# Side-chain substitutions in a minibinder for peptidyl-tRNA hydrolase

The target was a peptidyl-tRNA hydrolase from green plants (Viridiplantae).

Target sequence: MPSANSGVDEYEELAKKYEDFKMVLVVRNDLKMGKGKIAAQCSHATLGVYKHLLRRGPSILRRWEYCAQVKVVVKAETEADILALQSQARAVGLPTHITIDAGRTQIAPNSRTVMAIVGPAKLVDDVTGHLKLL

Starting binder sequence: RLAPIRRILRSALERGQDPLIVILLPPAEIEELLRQVRAIPGLDAIFERFEVEQVGETLTFVPRRALRRARR

Folding the sequences together gives this model.
Amino acid sequence: MPSANSGVDEYEELAKKYEDFKMVLVVRNDLKMGKGKIAAQCSHATLGVYKHLLRRGPSILRRWEYCAQVKVVVKAETEADILALQSQARAVGLPTHITIDAGRTQIAPNSRTVMAIVGPAKLVDDVTGHLKLL
Amino acid sequence: RLAPIRRILRSALERGQDPLIVILLPPAEIEELLRQVRAIPGLDAIFERFEVEQVGETLTFVPRRALRRARR
Repeated sequence: MPSANSGVDEYEELAKKYEDFKMVLVVRNDLKMGKGKIAAQCSHATLGVYKHLLRRGPSILRRWEYCAQVKVVVKAETEADILALQSQARAVGLPTHITIDAGRTQIAPNSRTVMAIVGPAKLVDDVTGHLKLL
Repeated sequence: RLAPIRRILRSALERGQDPLIVILLPPAEIEELLRQVRAIPGLDAIFERFEVEQVGETLTFVPRRALRRARR
């Protein structure tokens, strides 16, 4: 993939500086999604950030895959919390993806349901380490 | 490559948050990881705080607090 994109890697410096990488999935607990919906929304978030990294950050994608694709699942209680966390992740240079649920029987249309963040474990912990388990 | 995973597990124990942790490893590496976790004092507390589930190459640490409502 990197050779197909002429070697673009927006996260190469993180891969050089850090060894331990993980993904955090932040789930909107206030939406009261059923188990199947949570699973699907987390899958969408993972794929979203994965596709971004295939194109723009293969170095940290490789690091995260070397770390056994570790995923840690936590919760947040509002859309504002998700957006604030995304802003914090962006400020430290971490890729994110937020799943938007277009329509549905369980929650309001266009709800932000799950955010995936990938990066060095230390930096991801700075952003999400205070969140509680789902 | 198991050291980063052990560090992530130790960090989870130290923070006391007990999140759901999901990793992807070949079965032989899962076996070795679990052997190492059992052998390391302090880190073996993972088994007190989490139920460990394996399906193929997926290893999941499920917080025991989450399982109490689902019962066993």

All structures and binding outcomes described here were computed, and none was measured.

## V22A

V22 lay in the binder's first strand. Its contacts were unknown, because the starting design could not be placed reliably on the target. Shortening it to alanine left the predicted grip about as it was. A22 formed a backbone hydrogen bond with target K71, an interaction that needs no particular side chain. The starting sequence remained the working design.

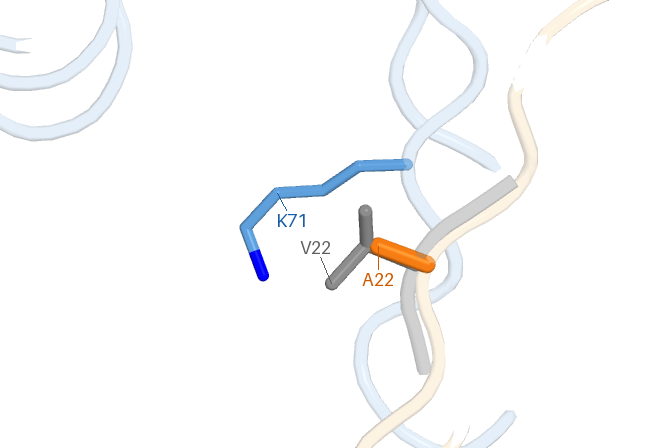
V22A beside target K71, with the old side chain in gray, the new one in orange and target residues in blue. The close-ups each come from a single predicted structure, whose polar contacts are dashed; the text counts only contacts that most of the models share.

## I5V and L24N

I5 in the first helix and L24 in the first strand, neither with established contacts, were replaced together. Predicted binding improved, and this became the working design. V5 rested against target C67, while N24 made a backbone hydrogen bond with target A68. The smaller valine may have let the helix settle, or asparagine may have suited the backbone shape near the strand's end, but the two contributions could not be separated.

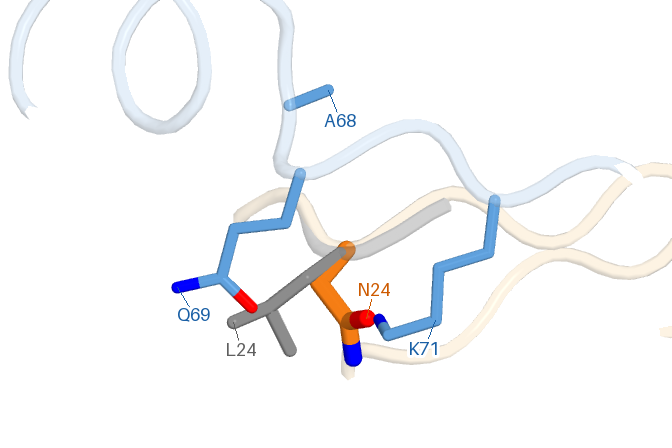
L24N with target A68, Q69 and K71.

## V22Y and L25F

In the working design, V22 shared a backbone hydrogen bond with target K71, and L25, in the following loop, lay against target A68. Making both aromatic was predicted to be unfavorable for binding, and the pair was dropped. The binder no longer had a well-defined placement. Either ring might have crowded the close approach that strand pairing requires.

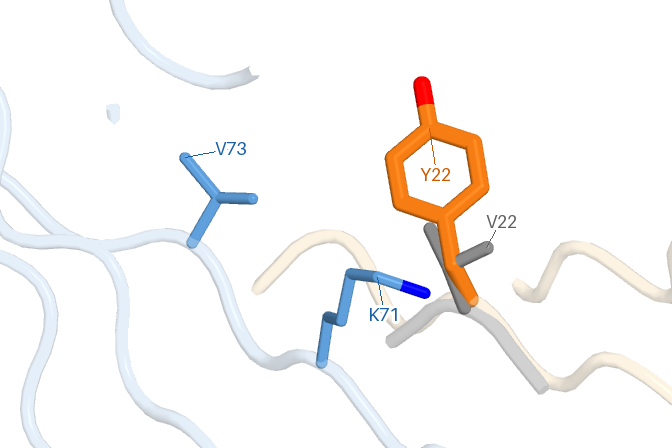
V22Y with target K71 and V73.

## Q17H and R72Q

The binder's loop residue Q17 touched target G129 and hydrogen-bonded to the backbone of target L131, whereas its terminal R72 had no persistent partner. The double variant was predicted to bind about equally well and was not kept. H17 bonded to the backbone of target G129 and leaned on H130, while Q72 stayed free. One polar side chain had apparently stood in for another along this target loop.

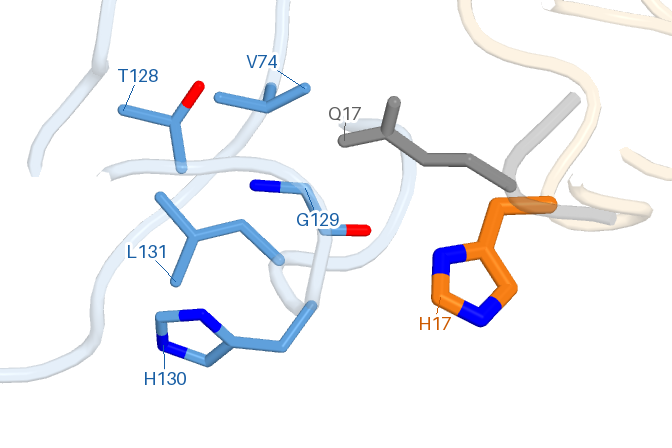
Q17H with target T128, G129, H130 and L131.

## R65S

R65, in the binder's fourth helix, only grazed target L133. The affinity computed with serine roughly equaled that of the working design, which was retained. S65 grazed the same leucine. Elsewhere, binder N24 gained contact with target Q69 and binder I23 lost contact with target V70. The long, charged side chain seemed to contribute little.

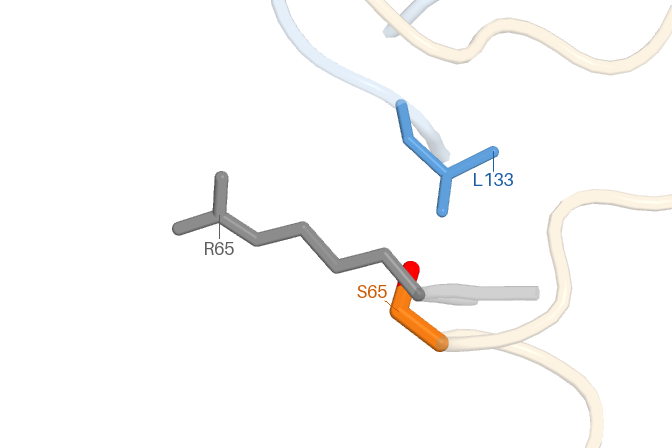
R65S near target L133.

## G16N

G16 sat in the loop after the binder's first helix, without a lasting target contact. Asparagine left the modelled grip essentially unchanged and was not adopted. N16 found no steady partner either. Asparagine tolerates some backbone angles otherwise typical of glycine, which may explain why the loop accepted it.

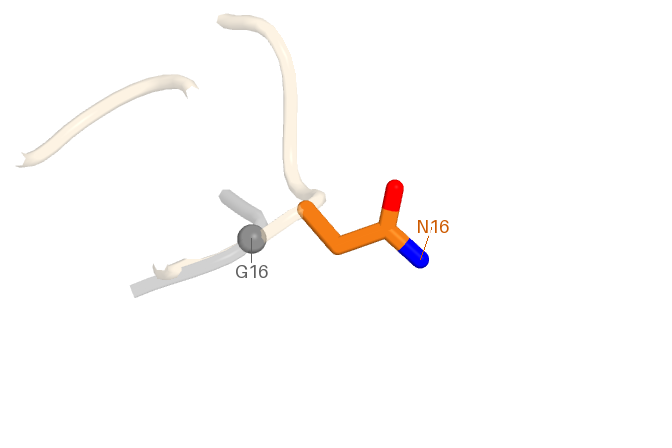
G16N, with no target residue close enough to be drawn.

## L20K and A66V

Binder L20, in the first strand, lay against target V73 and paired with its backbone, while binder A66, in the fourth helix, brushed target L133. Predicted binding after both substitutions was about the same, and neither was carried forward. K20 preserved both interactions, presumably because the hydrocarbon stem of lysine could substitute for leucine. V66 made fuller contact with target L133, without a net benefit for the pair.

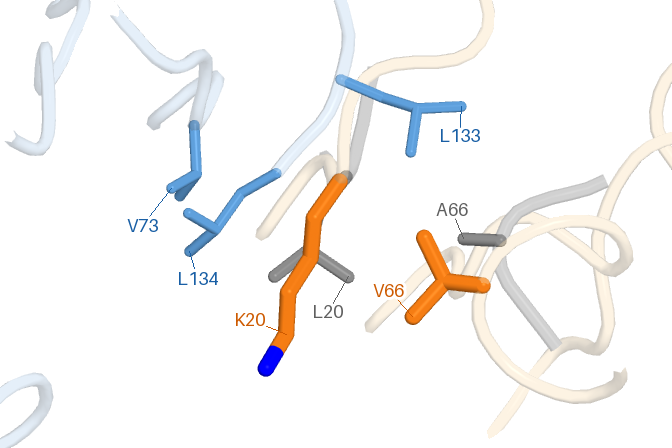
L20K and A66V with target V73, L133 and L134.

## R15K

R15, in the binder's first helix, rested against target D125 and formed a salt bridge with it. Lysine was predicted to be neutral for binding, so arginine stayed. K15 kept both the contact and the bridge, suggesting that either long, positive side chain could serve beside this acidic residue.

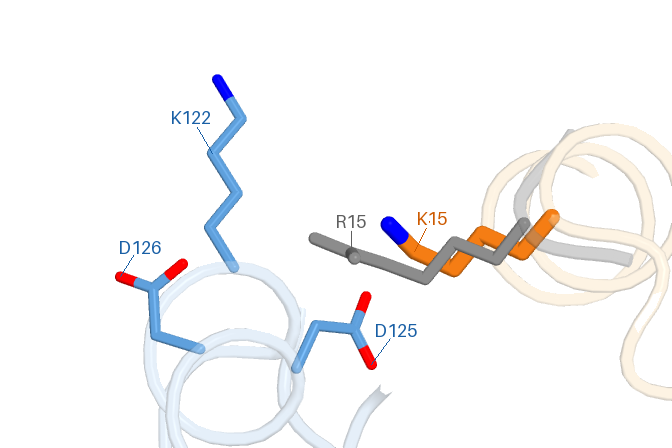
R15K with target K122, D125 and D126.

## D18W

D18, in the loop leading to the binder's first strand, made only marginal contact with target L133. The tryptophan variant was expected to bind about as well and was set aside. Despite its size, W18 also merely skimmed the leucine, and binder Q17 lost its hydrogen bond to target L131. The ring evidently found no pocket to fill.

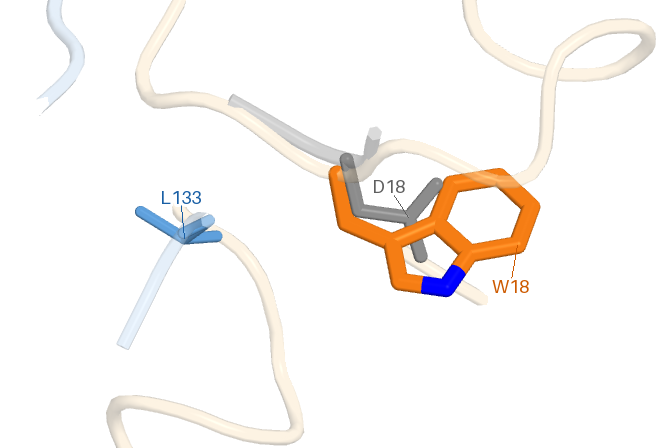
D18W near target L133.

## I8D

I8 projected from the binder's first helix onto target K22 and V70. The predicted affinity with aspartate trailed that of the working design, and the substitution was rejected. The complex could no longer be modelled with confidence. Although a lysine was nearby, the site probably needed a nonpolar partner for the valine and the lysine's stem, and burying a carboxylate there would be costly.

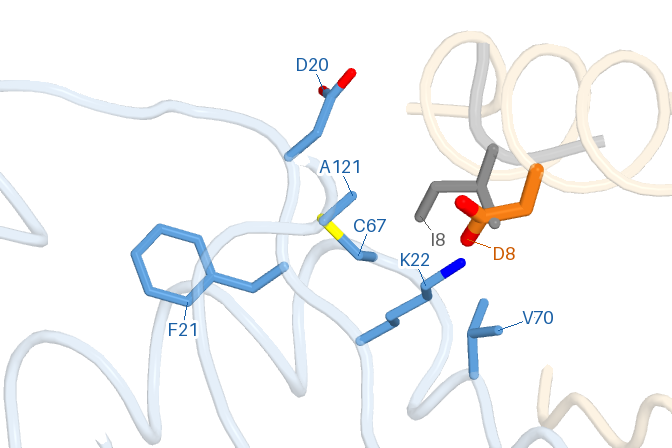
I8D with target D20, K22, C67 and V70.

## I23R

I23, in the binder's first strand, lay against target V70. Arginine loosened the predicted grip, and isoleucine was retained. No dependable binding arrangement emerged. Loss of the V70 contact alone seemed an insufficient explanation, since the R65S design had lost it harmlessly. More likely, a long, charged side chain fitted poorly here or disturbed the binder's own packing.

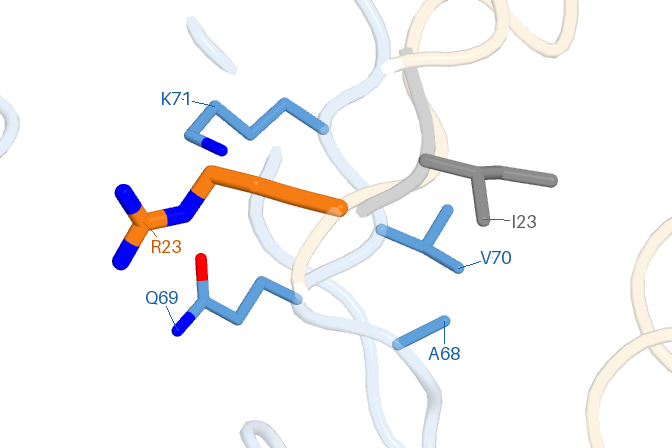
I23R, with the variant laid onto the earlier design's pose beside target A68, Q69, V70 and K71.

## P19A

P19, just before the binder's first strand, pressed against target V72. Predicted binding improved with alanine, which joined V5 and N24 in the working design. A19 lightly touched target V72, V73, V74 and L133, and neighboring binder D18 gained a backbone hydrogen bond with L133. Binder Q17 lost its contacts with target G129 and L131, and I23 its contact with V70. Removing the proline ring plausibly freed the backbone to pair more extensively, outweighing those losses.

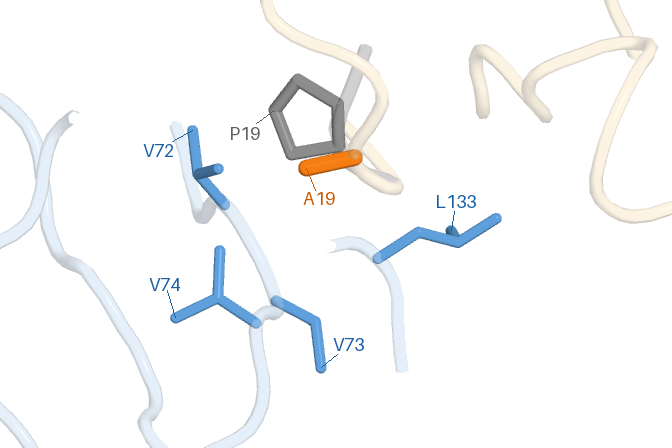
P19A with target V72, V73, V74 and L133.

## I8W

Binder I8, still seated against target K22 and V70, was next replaced by tryptophan. This was predicted to be strongly unfavorable and was discarded. The binder lost any credible placement. Together with I8D, the result suggested a site selective for size as well as nonpolar character, with too little room for an indole ring.

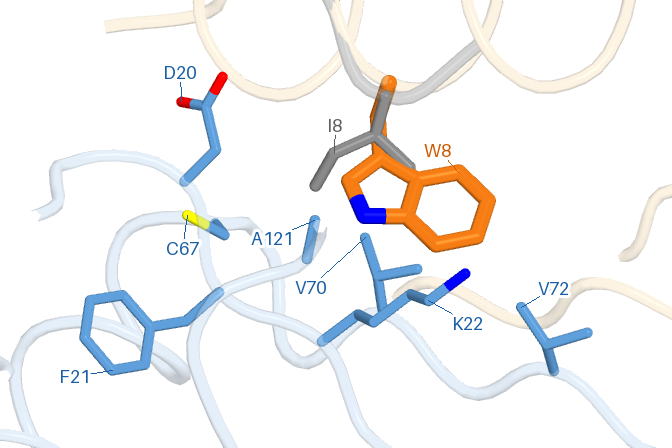
I8W with target K22, C67, V70 and V72.

## R69Q

R69, in the binder's fourth helix, was in slight contact with target L133. The glutamine variant was predicted to bind about equally well, and the working design stood. Binder Q69 had no consistent partner, and binder P4 lost contact with target Y66. Both lost contacts appeared to be peripheral.

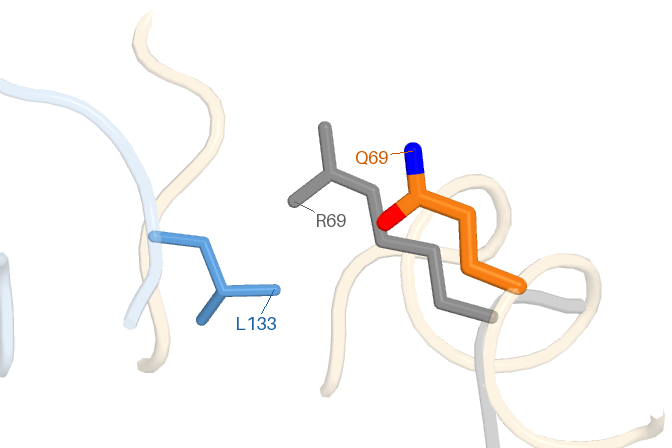
R69Q near target L133.

## R7K and R15D

Both arginines belonged to the binder's first helix. R7 formed salt bridges with target E19 and D20 and lay against D20, while R15 contacted and bridged to target D125. The computed affinity of the double variant fell far below that of the working design, and both arginines were kept. Its position on the target became uncertain. D15 would have faced a like charge, a plausible source of repulsion, but K7 may also have bridged two carboxylates less well than arginine.

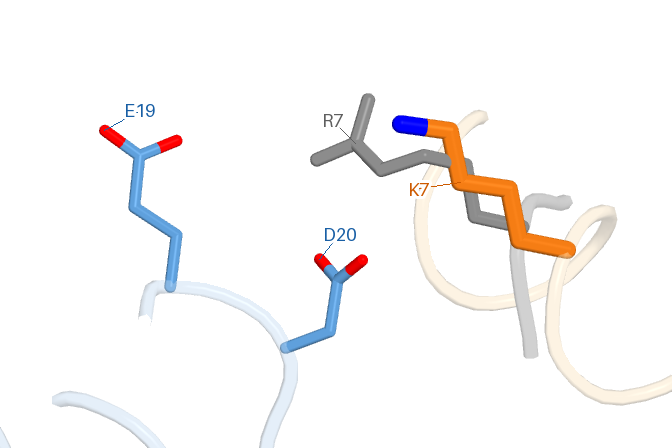
R7K with target E19 and D20.

## R7Q

Binder R7, the partner of target E19 and D20, was then changed alone to glutamine. The predicted grip weakened, and the substitution was not retained. Q7 still lay against D20, but both salt bridges were gone. Contact alone was apparently not enough at this acidic patch, which favored a positive charge.

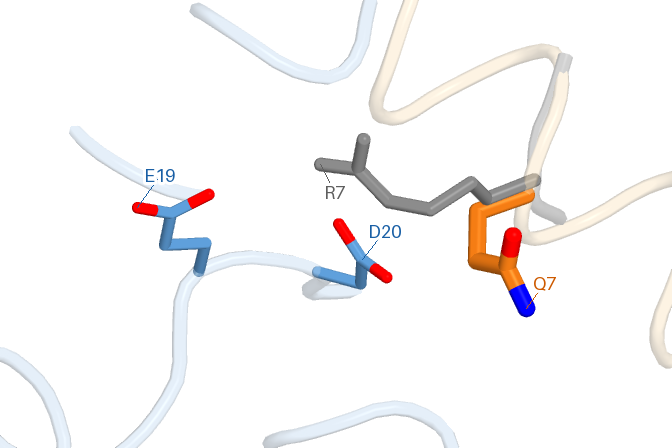
R7Q with target E19 and D20.

## P63V

P63, in the binder's third strand, sat against target L133. Predicted binding was reduced with valine, so proline stayed. V63 scarcely reached the leucine. The proline ring may have offered a better-shaped surface, or held the local backbone in position for the contact.

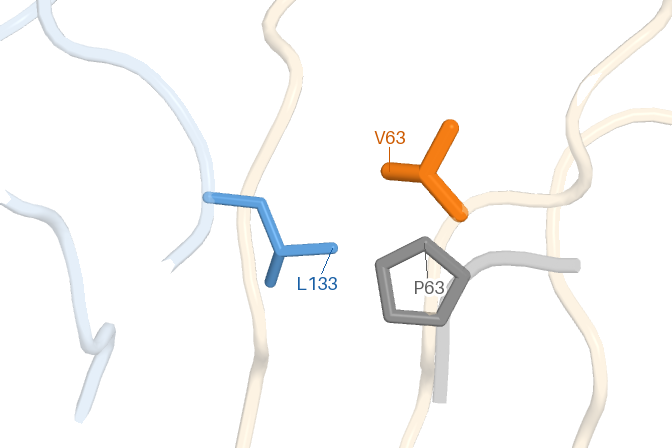
P63V near target L133.

## A19Y

Binder A19 made light contact with target V72, V73, V74 and L133. Tyrosine was predicted to be unfavorable and was rejected. Y19 pressed more fully against V72 and V74, but the backbone hydrogen bond between binder D18 and target L133 disappeared. Proline and tyrosine thus both made firmer contact than alanine while lacking that bond, suggesting that a small, unconstraining residue allowed the backbones to meet.

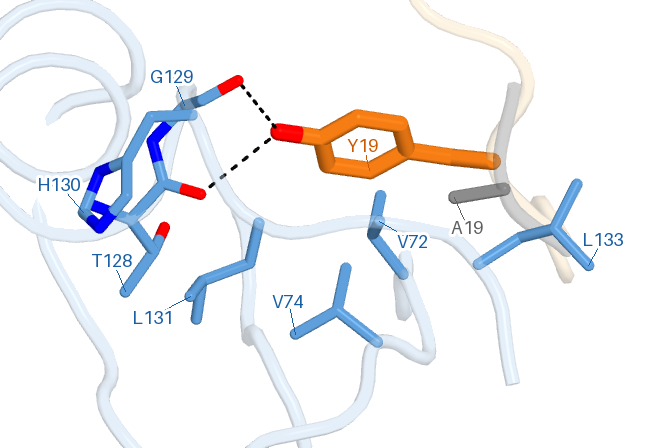
A19Y with target V72, V74 and L133.

## A12I

A12, in the binder's first helix, had no stable contact with the target. The isoleucine variant was predicted to bind far better and became the working design. I12 itself only brushed target K22 and V72. Binder R15 gained contact with target G129 but lost its salt bridge to D125, and binder Q17 regained contact with G129 and bonded to the backbone of target T128. These modest changes did not fully explain so large a gain. Isoleucine may have filled space beside the helix and adjusted its seating.

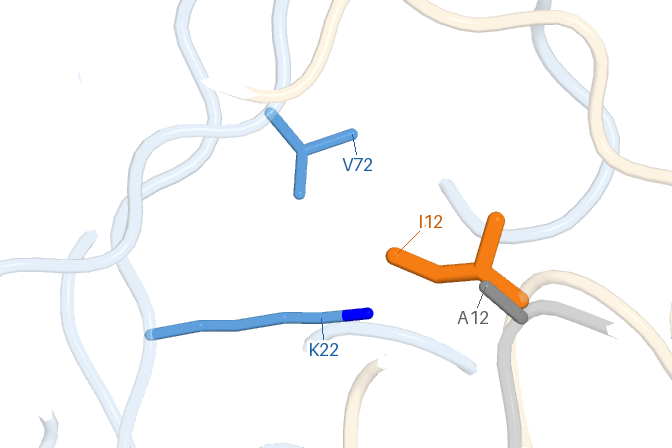
A12I with target K22 and V72.

## What the target asks of a binder

The best design carried I5V, A12I, P19A and L24N. Its predicted binding was far better than that of the starting sequence, and its interface was modelled with confidence.

Final binder sequence: RLAPVRRILRSILERGQDALIVINLPPAEIEELLRQVRAIPGLDAIFERFEVEQVGETLTFVPRRALRRARR

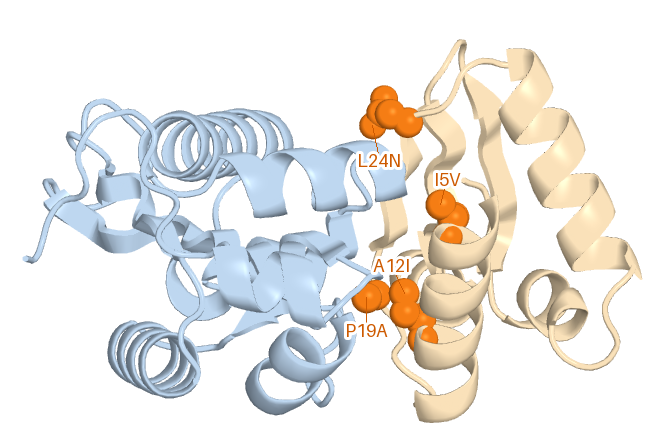
The final complex, with the target in pale blue, the binder in pale orange and side chains that differ from the start as orange spheres.

The predictions favored a binder that paired its backbone with the target, through D18, L20, V22 and N24 to target L133, V73, K71 and A68, respectively. Some side-chain variation was tolerated along this stretch, but position 19 was best as a small alanine and position 23 preferred isoleucine to arginine. Aromatic residues at 22 and 25 together were disfavored.

Alongside that strand, the predictions favored aliphatic side chains of moderate size on the first helix: V5 against target C67, I8 against K22 and V70, and I12 near K22 and V72. Position 8 accepted neither aspartate nor tryptophan. Arginine suited position 7, facing target E19 and D20. Position 15 took arginine or lysine beside target D125, although its salt bridge was absent from the best design, where binder S11 hydrogen-bonded to that aspartate. A polar residue at 17 could engage the target's T128–L131 loop, and proline was preferred to valine at 63.

Changes at binder positions 16, 18, 65 and 69 made little predicted difference. The changes to avoid were those that crowded the paired backbones, put charge or excess bulk into the nonpolar contacts, or removed the positive charge facing the acidic patch.